Designing a nanobody against a DUF2089 domain-containing protein

The starting design is a nanobody that meets a largely helical patch of a DUF2089 domain-containing protein through all three CDR loops. All structures and outcomes here come from computation, not experiment.

Target: MGLEVIPEWIINLDDEDVSFIKKFILASGSLKEIAKQYNVTYPTVRLRLDRLIQKIQVNDDFESDPYIALIKRLAINEKIDFDTAKMLIGEYKKIKGKV

Starting nanobody, numbered sequentially along the chain: QVQLQESGGGLVQAGDSLRLSCTTSGSDFGGLTLGWFRQAPGEEREFGASIGMFETTHYADSVKGRFTISRDNAKNTVYLQMNSLKAEDTAVYYCAATESTSGTKVSEYDYWGQGTQVTVSS

This is the structural model for those sequences.
């Protein structure tokens, strides 16, 4: 894995998610320290962490999905263009993520 | 329940600066995503700027580089600093909030202020 390749579970996070991860590490995993730093309640920080964990877990499930792997392989082999592949993956995740 | 109140609107000249404020009550302010939207006469409400719990910011292209969103959690206040104002910035400006992580769409925001008029004359 080179510097030019960002893991899928990171790419699919929004800017706030990535910022939270950085601050979580810098606080040595202390949710109490984050709550103090941002003047928020501990349950609020806990909820934010739980939402992030769920988002990562959903993304991990899709990483091993053979349908998504097929779509990516078709795009790499130029059987479909990149924009089409992104659209197909997006719609598939939307359907699967509902459950 | 979150209640939002904007202030700081008014009439200014093109090229001027203006700072909007929005105070909140009720919910845990620090955990909210805050946004500023605007609505010109006859137009749909459009995204201006947002700031998340961890201070990640997003801006509409039309205001990027001229507007700055910031928050002060100790004062339960979000600000919009508007510099280099243009006539096209004339609108009612709305403060909005959501417990979601981010969003640039009206439908993603749950709580709204009543709005403050900003008028930029040439």
């Amino acid at each position: 894995m080179g510097l030019e390749v960002i893991p899928e579970w990171i790419i699919n996070l929004d800017d706030e998610d990535v910022s939270f991860i950085k601050k979580f590490i810098l606080a040595s995993g202390s949710l109490k320290e984050i709550a103090k730093q941002y003047n928020v309640t501990y349950p609020t920080v806990r909820l934010r962490l739980d939402r992030l964990i769920q988002k990562i877990q959903v993304n991990d499930d899709f990483e091993s999905d053979p349908y998504i792997a097929l779509i990516k392989r078709l795009a790499i082999n130029e059987k479909i263009d990149f924009d089409t592949a992104k659209m197909l993956i997006g719609e598939y995740k939307k359907i699967k993520g509902k459950v | 329940q979150v209640q939002l109140q904007e202030s700081g609107g008014g009439l200014v000249q093109a090229g001027d600066s203006l700072r909007l404020s929005c105070t909140t009550s009720g919910s845990d302010f620090g955990g909210l995503t805050l946004g500023w939207f605007r609505q010109a006469p006859g137009e749909e409400r459009e995204f201006g700027a947002s700031i998340g719990m961890f201070e990640t910011t997003h801006y509409a292209d039309s205001v990027k580089g001229r507007f700055t969103i910031s928050r002060d959690n100790a004062k339960n206040t979000v600000y919009l600093q508007m510099n280099s104002l243009k006539a096209e910035d004339t609108a009612v400006y709305y403060c909005a909030a959501t417990e979601s992580t981010s969003g640039t769409k009206v439908s993603e925001y749950d709580y709204w202020g009543q709005g403050t008029q900003v008028t930029v004359s040439s």

In CDR1, D28 hydrogen-bonds to target T41 and T44. CDR2 gathers around target E16, bonding to it through the backbone of M53 to T56, while F54 lies against target E16, F20, K23, Y38 and R48. Binder H58 bonds to target D15, framework N73 to the target's Y38 backbone, and T101 in CDR3 to target D14.

Each mutant is built on and compared with the template, the best design so far.

Q: What does E55D do in CDR2?

A: It ranks about the same and is not kept. The backbone bond to target E16 fades to light contact with E16 and Y38, apparently at little cost.

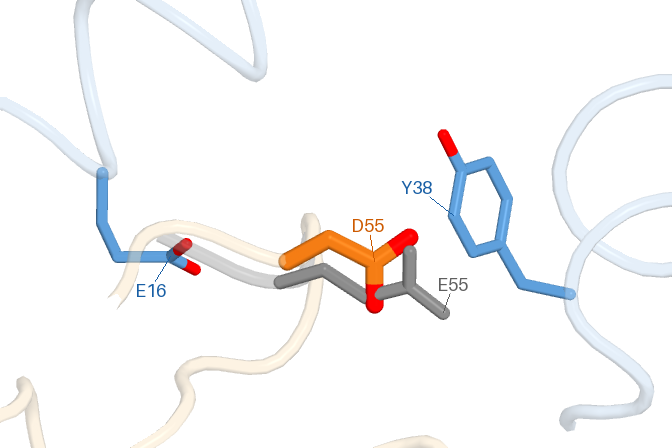
E55D near target E16 and Y38, with the old side chain gray, the new one orange and target residues blue. Here and below, any dashes link polar atoms that lie close in one sampled model; the text counts only contacts that most of the models share.

Q: And H58F, also in CDR2?

A: The modelled interface holds level, and H58 stays. Phenylalanine cannot make histidine's hydrogen bond to target D15 but rests against it, so that bond seems dispensable.

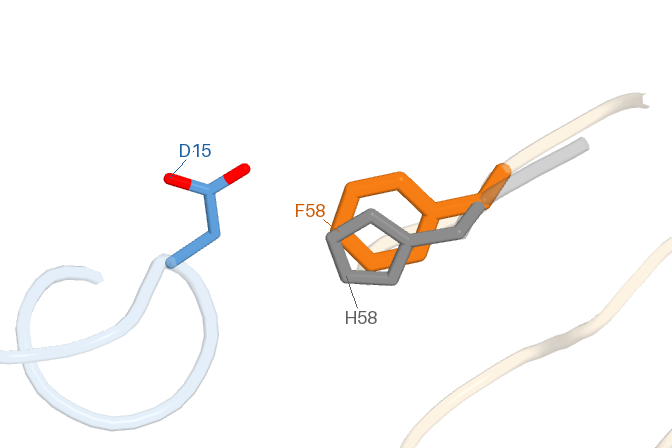
H58F beside target D15.

Q: How do E99L, S102T and G103A fare in CDR3?

A: The modelled interface improves, and this mutant becomes the template. S102 only grazed target D14, whereas T102 presses against it and forms a hydrogen bond. Position 99 shifts its faint contact from target R51 to R48, and 103 remains uninvolved. Threonine is a plausible contributor, though it is not isolated.

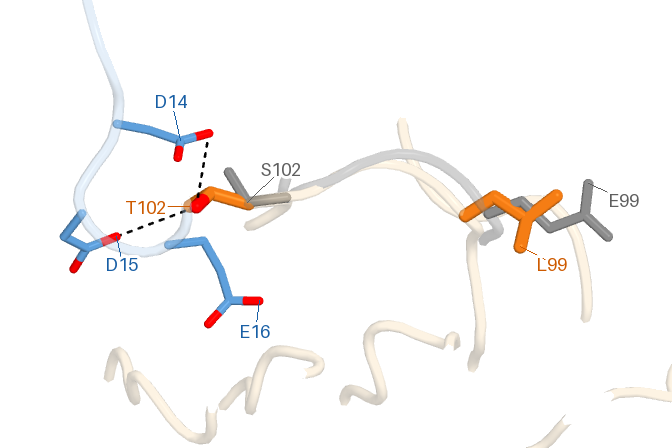
S102T and E99L, with target D14, D15 and E16.

Q: What follows from G31S in CDR1 with G52R and E55V in CDR2?

A: The mutant ranks far worse and is dropped, with no reliable placement on the target. G31 had bonded to target R48 through its backbone, while G52 and E55 skimmed target E16. Arginine may be too large for a glycine's space, but the cause is unresolved.

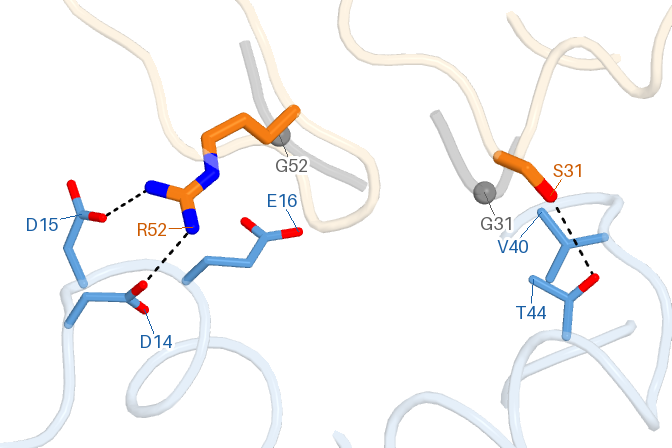
G52R and G31S, with target D14, D15, E16, V40 and T44.

Q: What about G30N and T33D in CDR1 with F54R in CDR2?

A: By the model, this mutant is much less likely to bind, and it is set aside without a trustworthy pose. G30 and T33 were marginal, near target V40 and R48 respectively. F54 lay against target F20, K23 and Y38, so trading its ring for a positive charge is the likeliest problem.

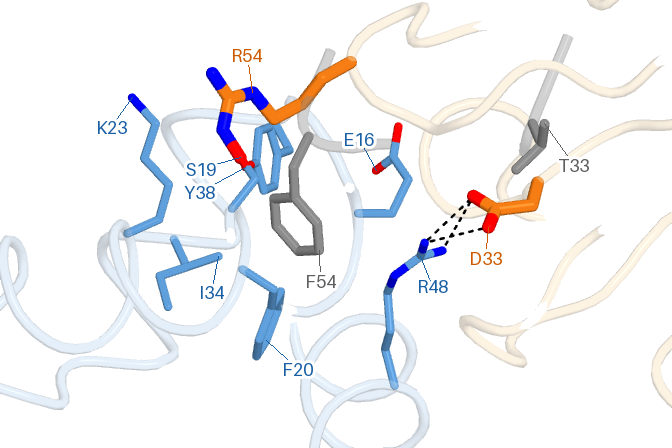
F54R and T33D, with target residues including F20, K23, Y38 and R48.

Q: How do D28F, F54L and S100P, one in each CDR, compare?

A: They rank far worse and are discarded, with the binding position uncertain. Phenylalanine cannot reproduce D28's side-chain bonds to target T41 and T44, leucine lacks F54's flat ring, and proline constrains the loop where S100 brushed target R48 and E78. Any could contribute.

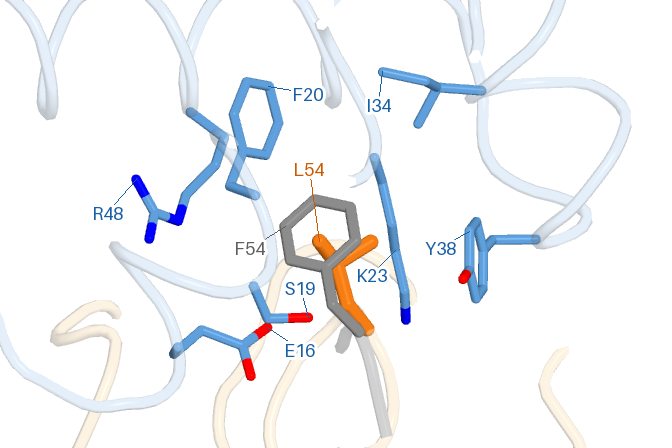
F54L among target residues including F20, K23, I34 and Y38.

Q: What happens with T57H in CDR2 and S100R in CDR3?

A: The modelled interaction gets stronger, and both enter the template. Unlike the short serine, R100 lies along target E78 and bonds to the backbone of target N77. H57 gains only a glancing contact with target D15. A long, positive side chain beside glutamate is the more persuasive explanation, though neither substitution is tested alone.

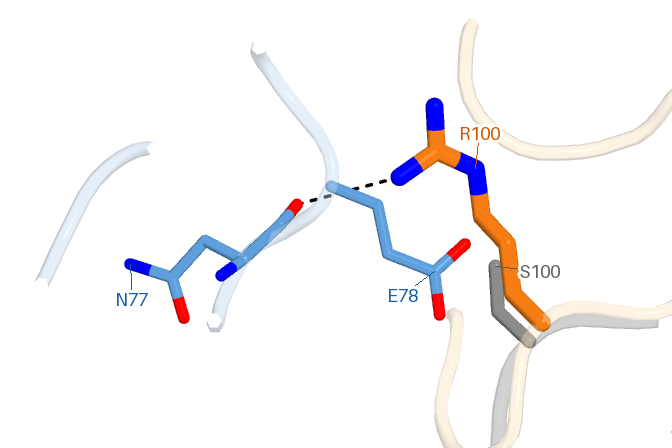
S100R with target N77 and E78.

Q: What is the effect of T56N in CDR2?

A: It is expected to enhance affinity and joins the template. N56 keeps threonine's contacts with target D15 and E16 and adds hydrogen bonds to target S19 and the D15 backbone. Its amide reaches farther than a hydroxyl and can both donate and accept, which seems to suit this polar spot. Binder F54 also gains contact with target S19, and T102 with target E16.

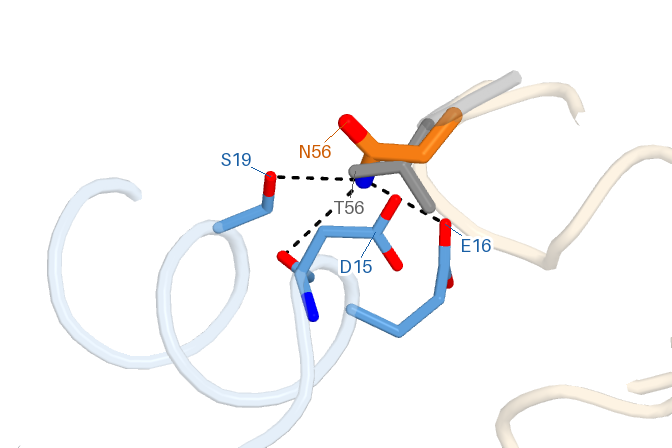
T56N with target D15, E16 and S19.

Q: How do M53L and H58R perform in CDR2?

A: The modelled interface deteriorates, so neither is kept. R58 turns the hydrogen bond to target D15 into a salt bridge, but L53 loses methionine's contact with target V40. Binder D28 also loses packing against target V40 and T41, and N73 its bond to target N39. Branched leucine may fit less well than flexible methionine.

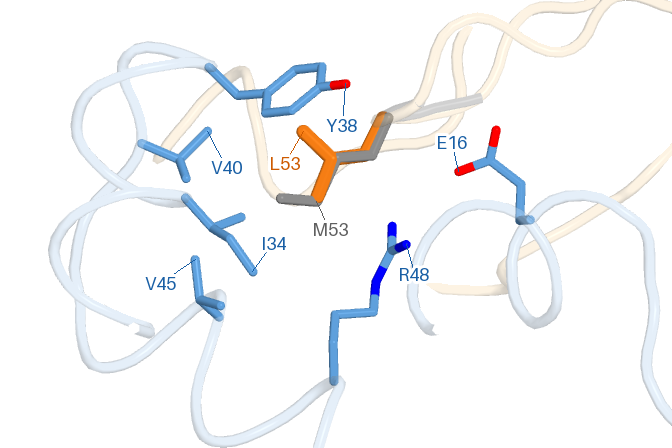
M53L with target residues including Y38, V40 and R48.

Q: What of F54L and N56L in CDR2 with L99P in CDR3?

A: The modelled interaction gets much weaker, and the template stands. L54 still meets target F20 and Y38 but loses E16 and I34. L56 stays against target D15 and E16 without any of asparagine's hydrogen bonds, while P99 is peripheral. Binder D28 also loses its bonds to target T41. Greasy contact seems a poor replacement for the polar network.

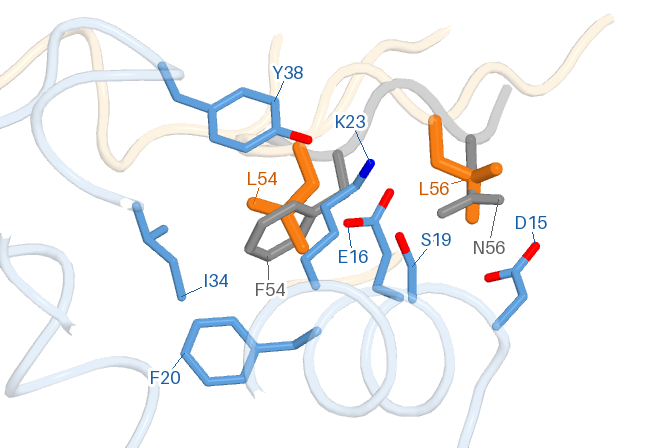
F54L and N56L, with target residues including D15, E16, S19, F20 and Y38.

Q: What do D28E in CDR1 and G52D in CDR2 do?

A: The pair ranks far worse and is rejected, with no dependable pose. Glutamate keeps D28's charge but may overshoot target T41 and T44. Aspartate puts bulk and negative charge where G52 skimmed target E16. Either could be responsible.

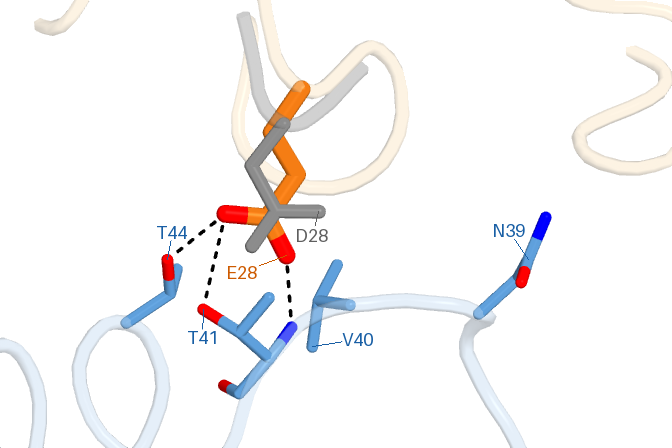
D28E with target N39, V40, T41 and T44.

Q: And G31A in CDR1?

A: Predicted affinity is essentially unchanged, and glycine stays. The backbone bond to target R48 survives, so a methyl group seems tolerable, although binder D28, F54 and T101 each lose some packing.

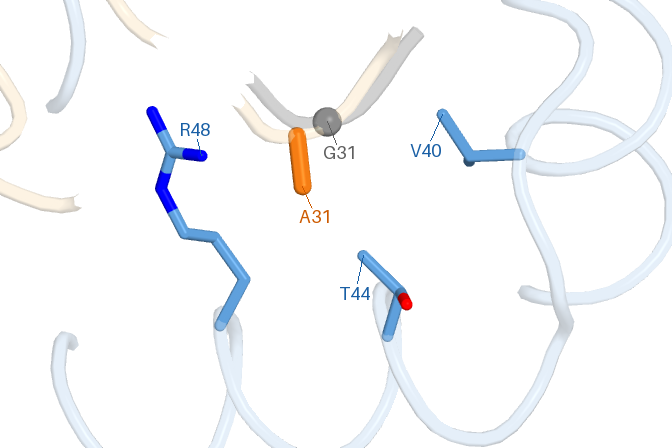
G31A with target V40, T44 and R48.

Q: What results from D28Y and G31N in CDR1 with G52D in CDR2?

A: The mutant is far less likely to bind, by the model, and is left behind with no settled pose. Tyrosine replaces the compact acid bonded to target T41 and T44, and the glycines near target R48 and E16 both gain side chains. Crowding is plausible but unconfirmed.

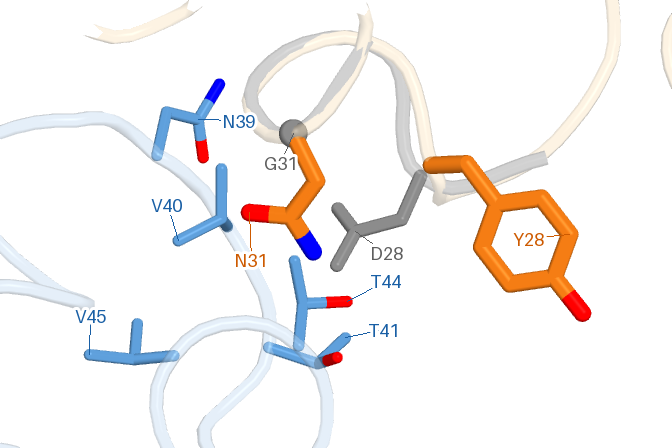
D28Y and G31N laid onto the template's pose, with target N39, V40, T41, T44 and V45.

Q: How does L99M fare in CDR3?

A: It ranks level with the template and is not adopted. Leucine grazed target R48, and methionine grazes both T44 and R48, as expected of a position at the rim. Binder T102 loses contact with target E16 without evident cost.

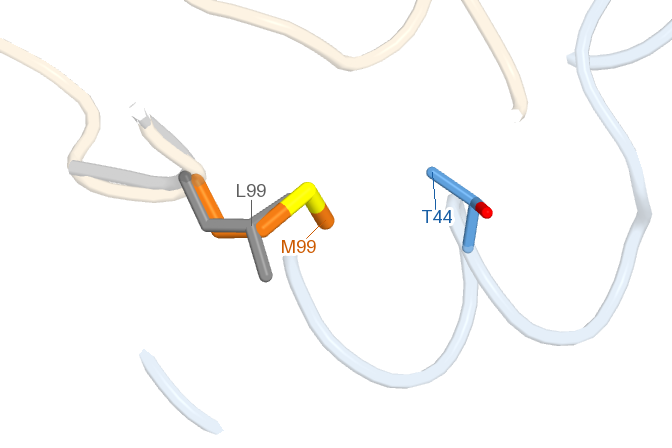
L99M near target T44.

Q: What happens when G31A is combined with N56T in CDR2 and T102S in CDR3?

A: This is expected to reduce affinity greatly, and it is dropped. A31 retains its bond to target R48. T56 keeps a bond to target E16 but loses those to S19 and D15, and S102 bonds to target D15 instead of D14. Since G31A alone is neutral and T56N alone helps, reversing position 56 probably explains part of the loss.

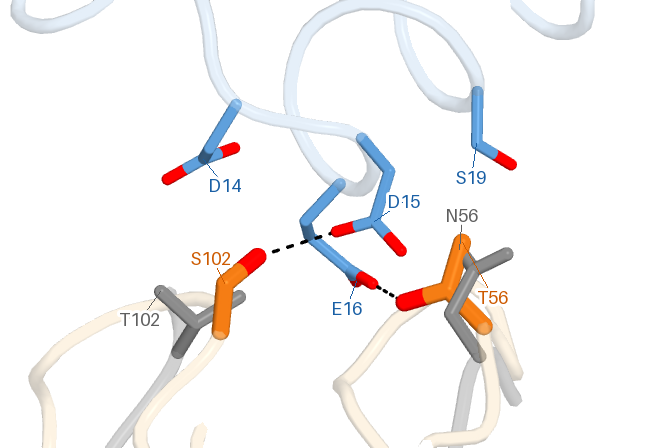
N56T and T102S with target D14, D15, E16 and S19.

Q: What about D28K in CDR1 with F54R and H58P in CDR2?

A: The mutant ranks far worse and is discarded, its placement unclear. Lysine reverses the charge beside target T41 and T44, arginine replaces the ring near target F20 and K23, and proline cannot make histidine's bond to target D15. Their effects cannot be separated.

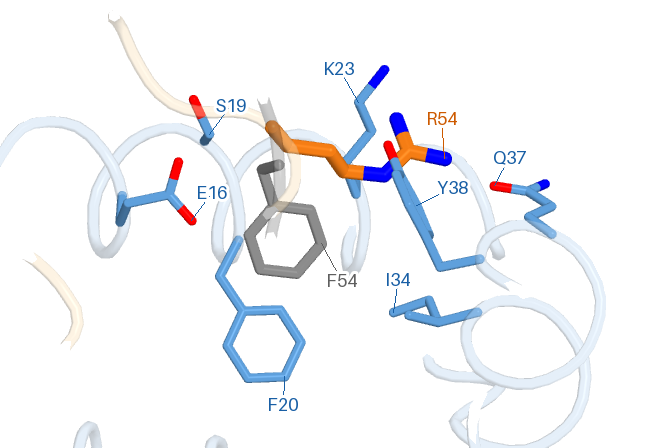
F54R laid onto the template's pose, with target residues including F20, K23, I34 and Y38.

Q: How do D28Y and G31S in CDR1 fare with L99E in CDR3?

A: The modelled interface deteriorates sharply, and the template is retained. Y28 and S31 merely brush target T44, having lost the bonds to target T41, T44 and R48. E99 is marginal, near target R51. Binder M53, F54 and N73 lose contacts too, suggesting that CDR1 helps seat the rest.

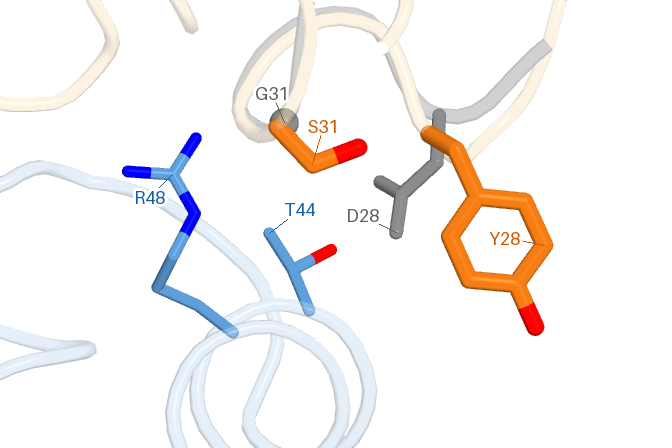
D28Y and G31S with target T44 and R48, the old binder laid onto the new pose.

The best design overall is the T56N mutant, which also carries T57H, E99L, S100R, S102T and G103A. It ranks far better than the start, and its predicted interface is moderately confident.

Final nanobody: QVQLQESGGGLVQAGDSLRLSCTTSGSDFGGLTLGWFRQAPGEEREFGASIGMFENHHYADSVKGRFTISRDNAKNTVYLQMNSLKAEDTAVYYCAATLRTTATKVSEYDYWGQGTQVTVSS

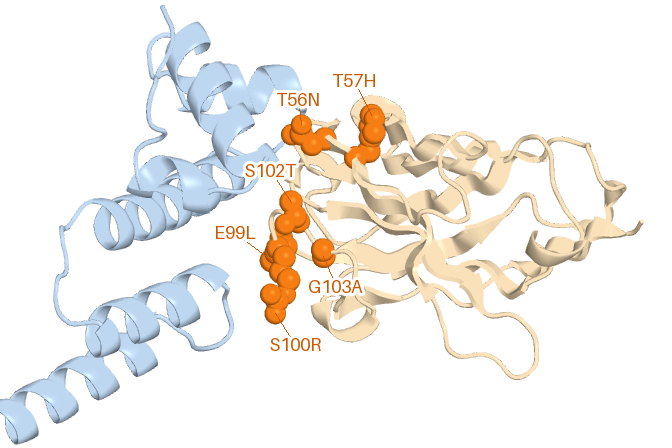
The final complex, with the target pale blue, the binder pale orange and side chains changed from the start as orange spheres.

The predictions favor a short acid at binder position 28 for target T41 and T44, methionine at 53 against target V40, and phenylalanine at 54 against target F20, K23, I34 and Y38. They favor asparagine at 56 for target D15, E16 and S19, threonines at 101 and 102 for target D14, and arginine at 100, which forms a salt bridge with target E78 in the final model. Of these, only N56 is supported by a single substitution.

Binder positions 55, 58 and 99 tolerate some change, and 31 accepts glycine or alanine. The predictions argue against replacing D28 or F54, putting large or charged residues at 52, or giving up the hydrogen bonds at 56, though much of that evidence comes from combined substitutions.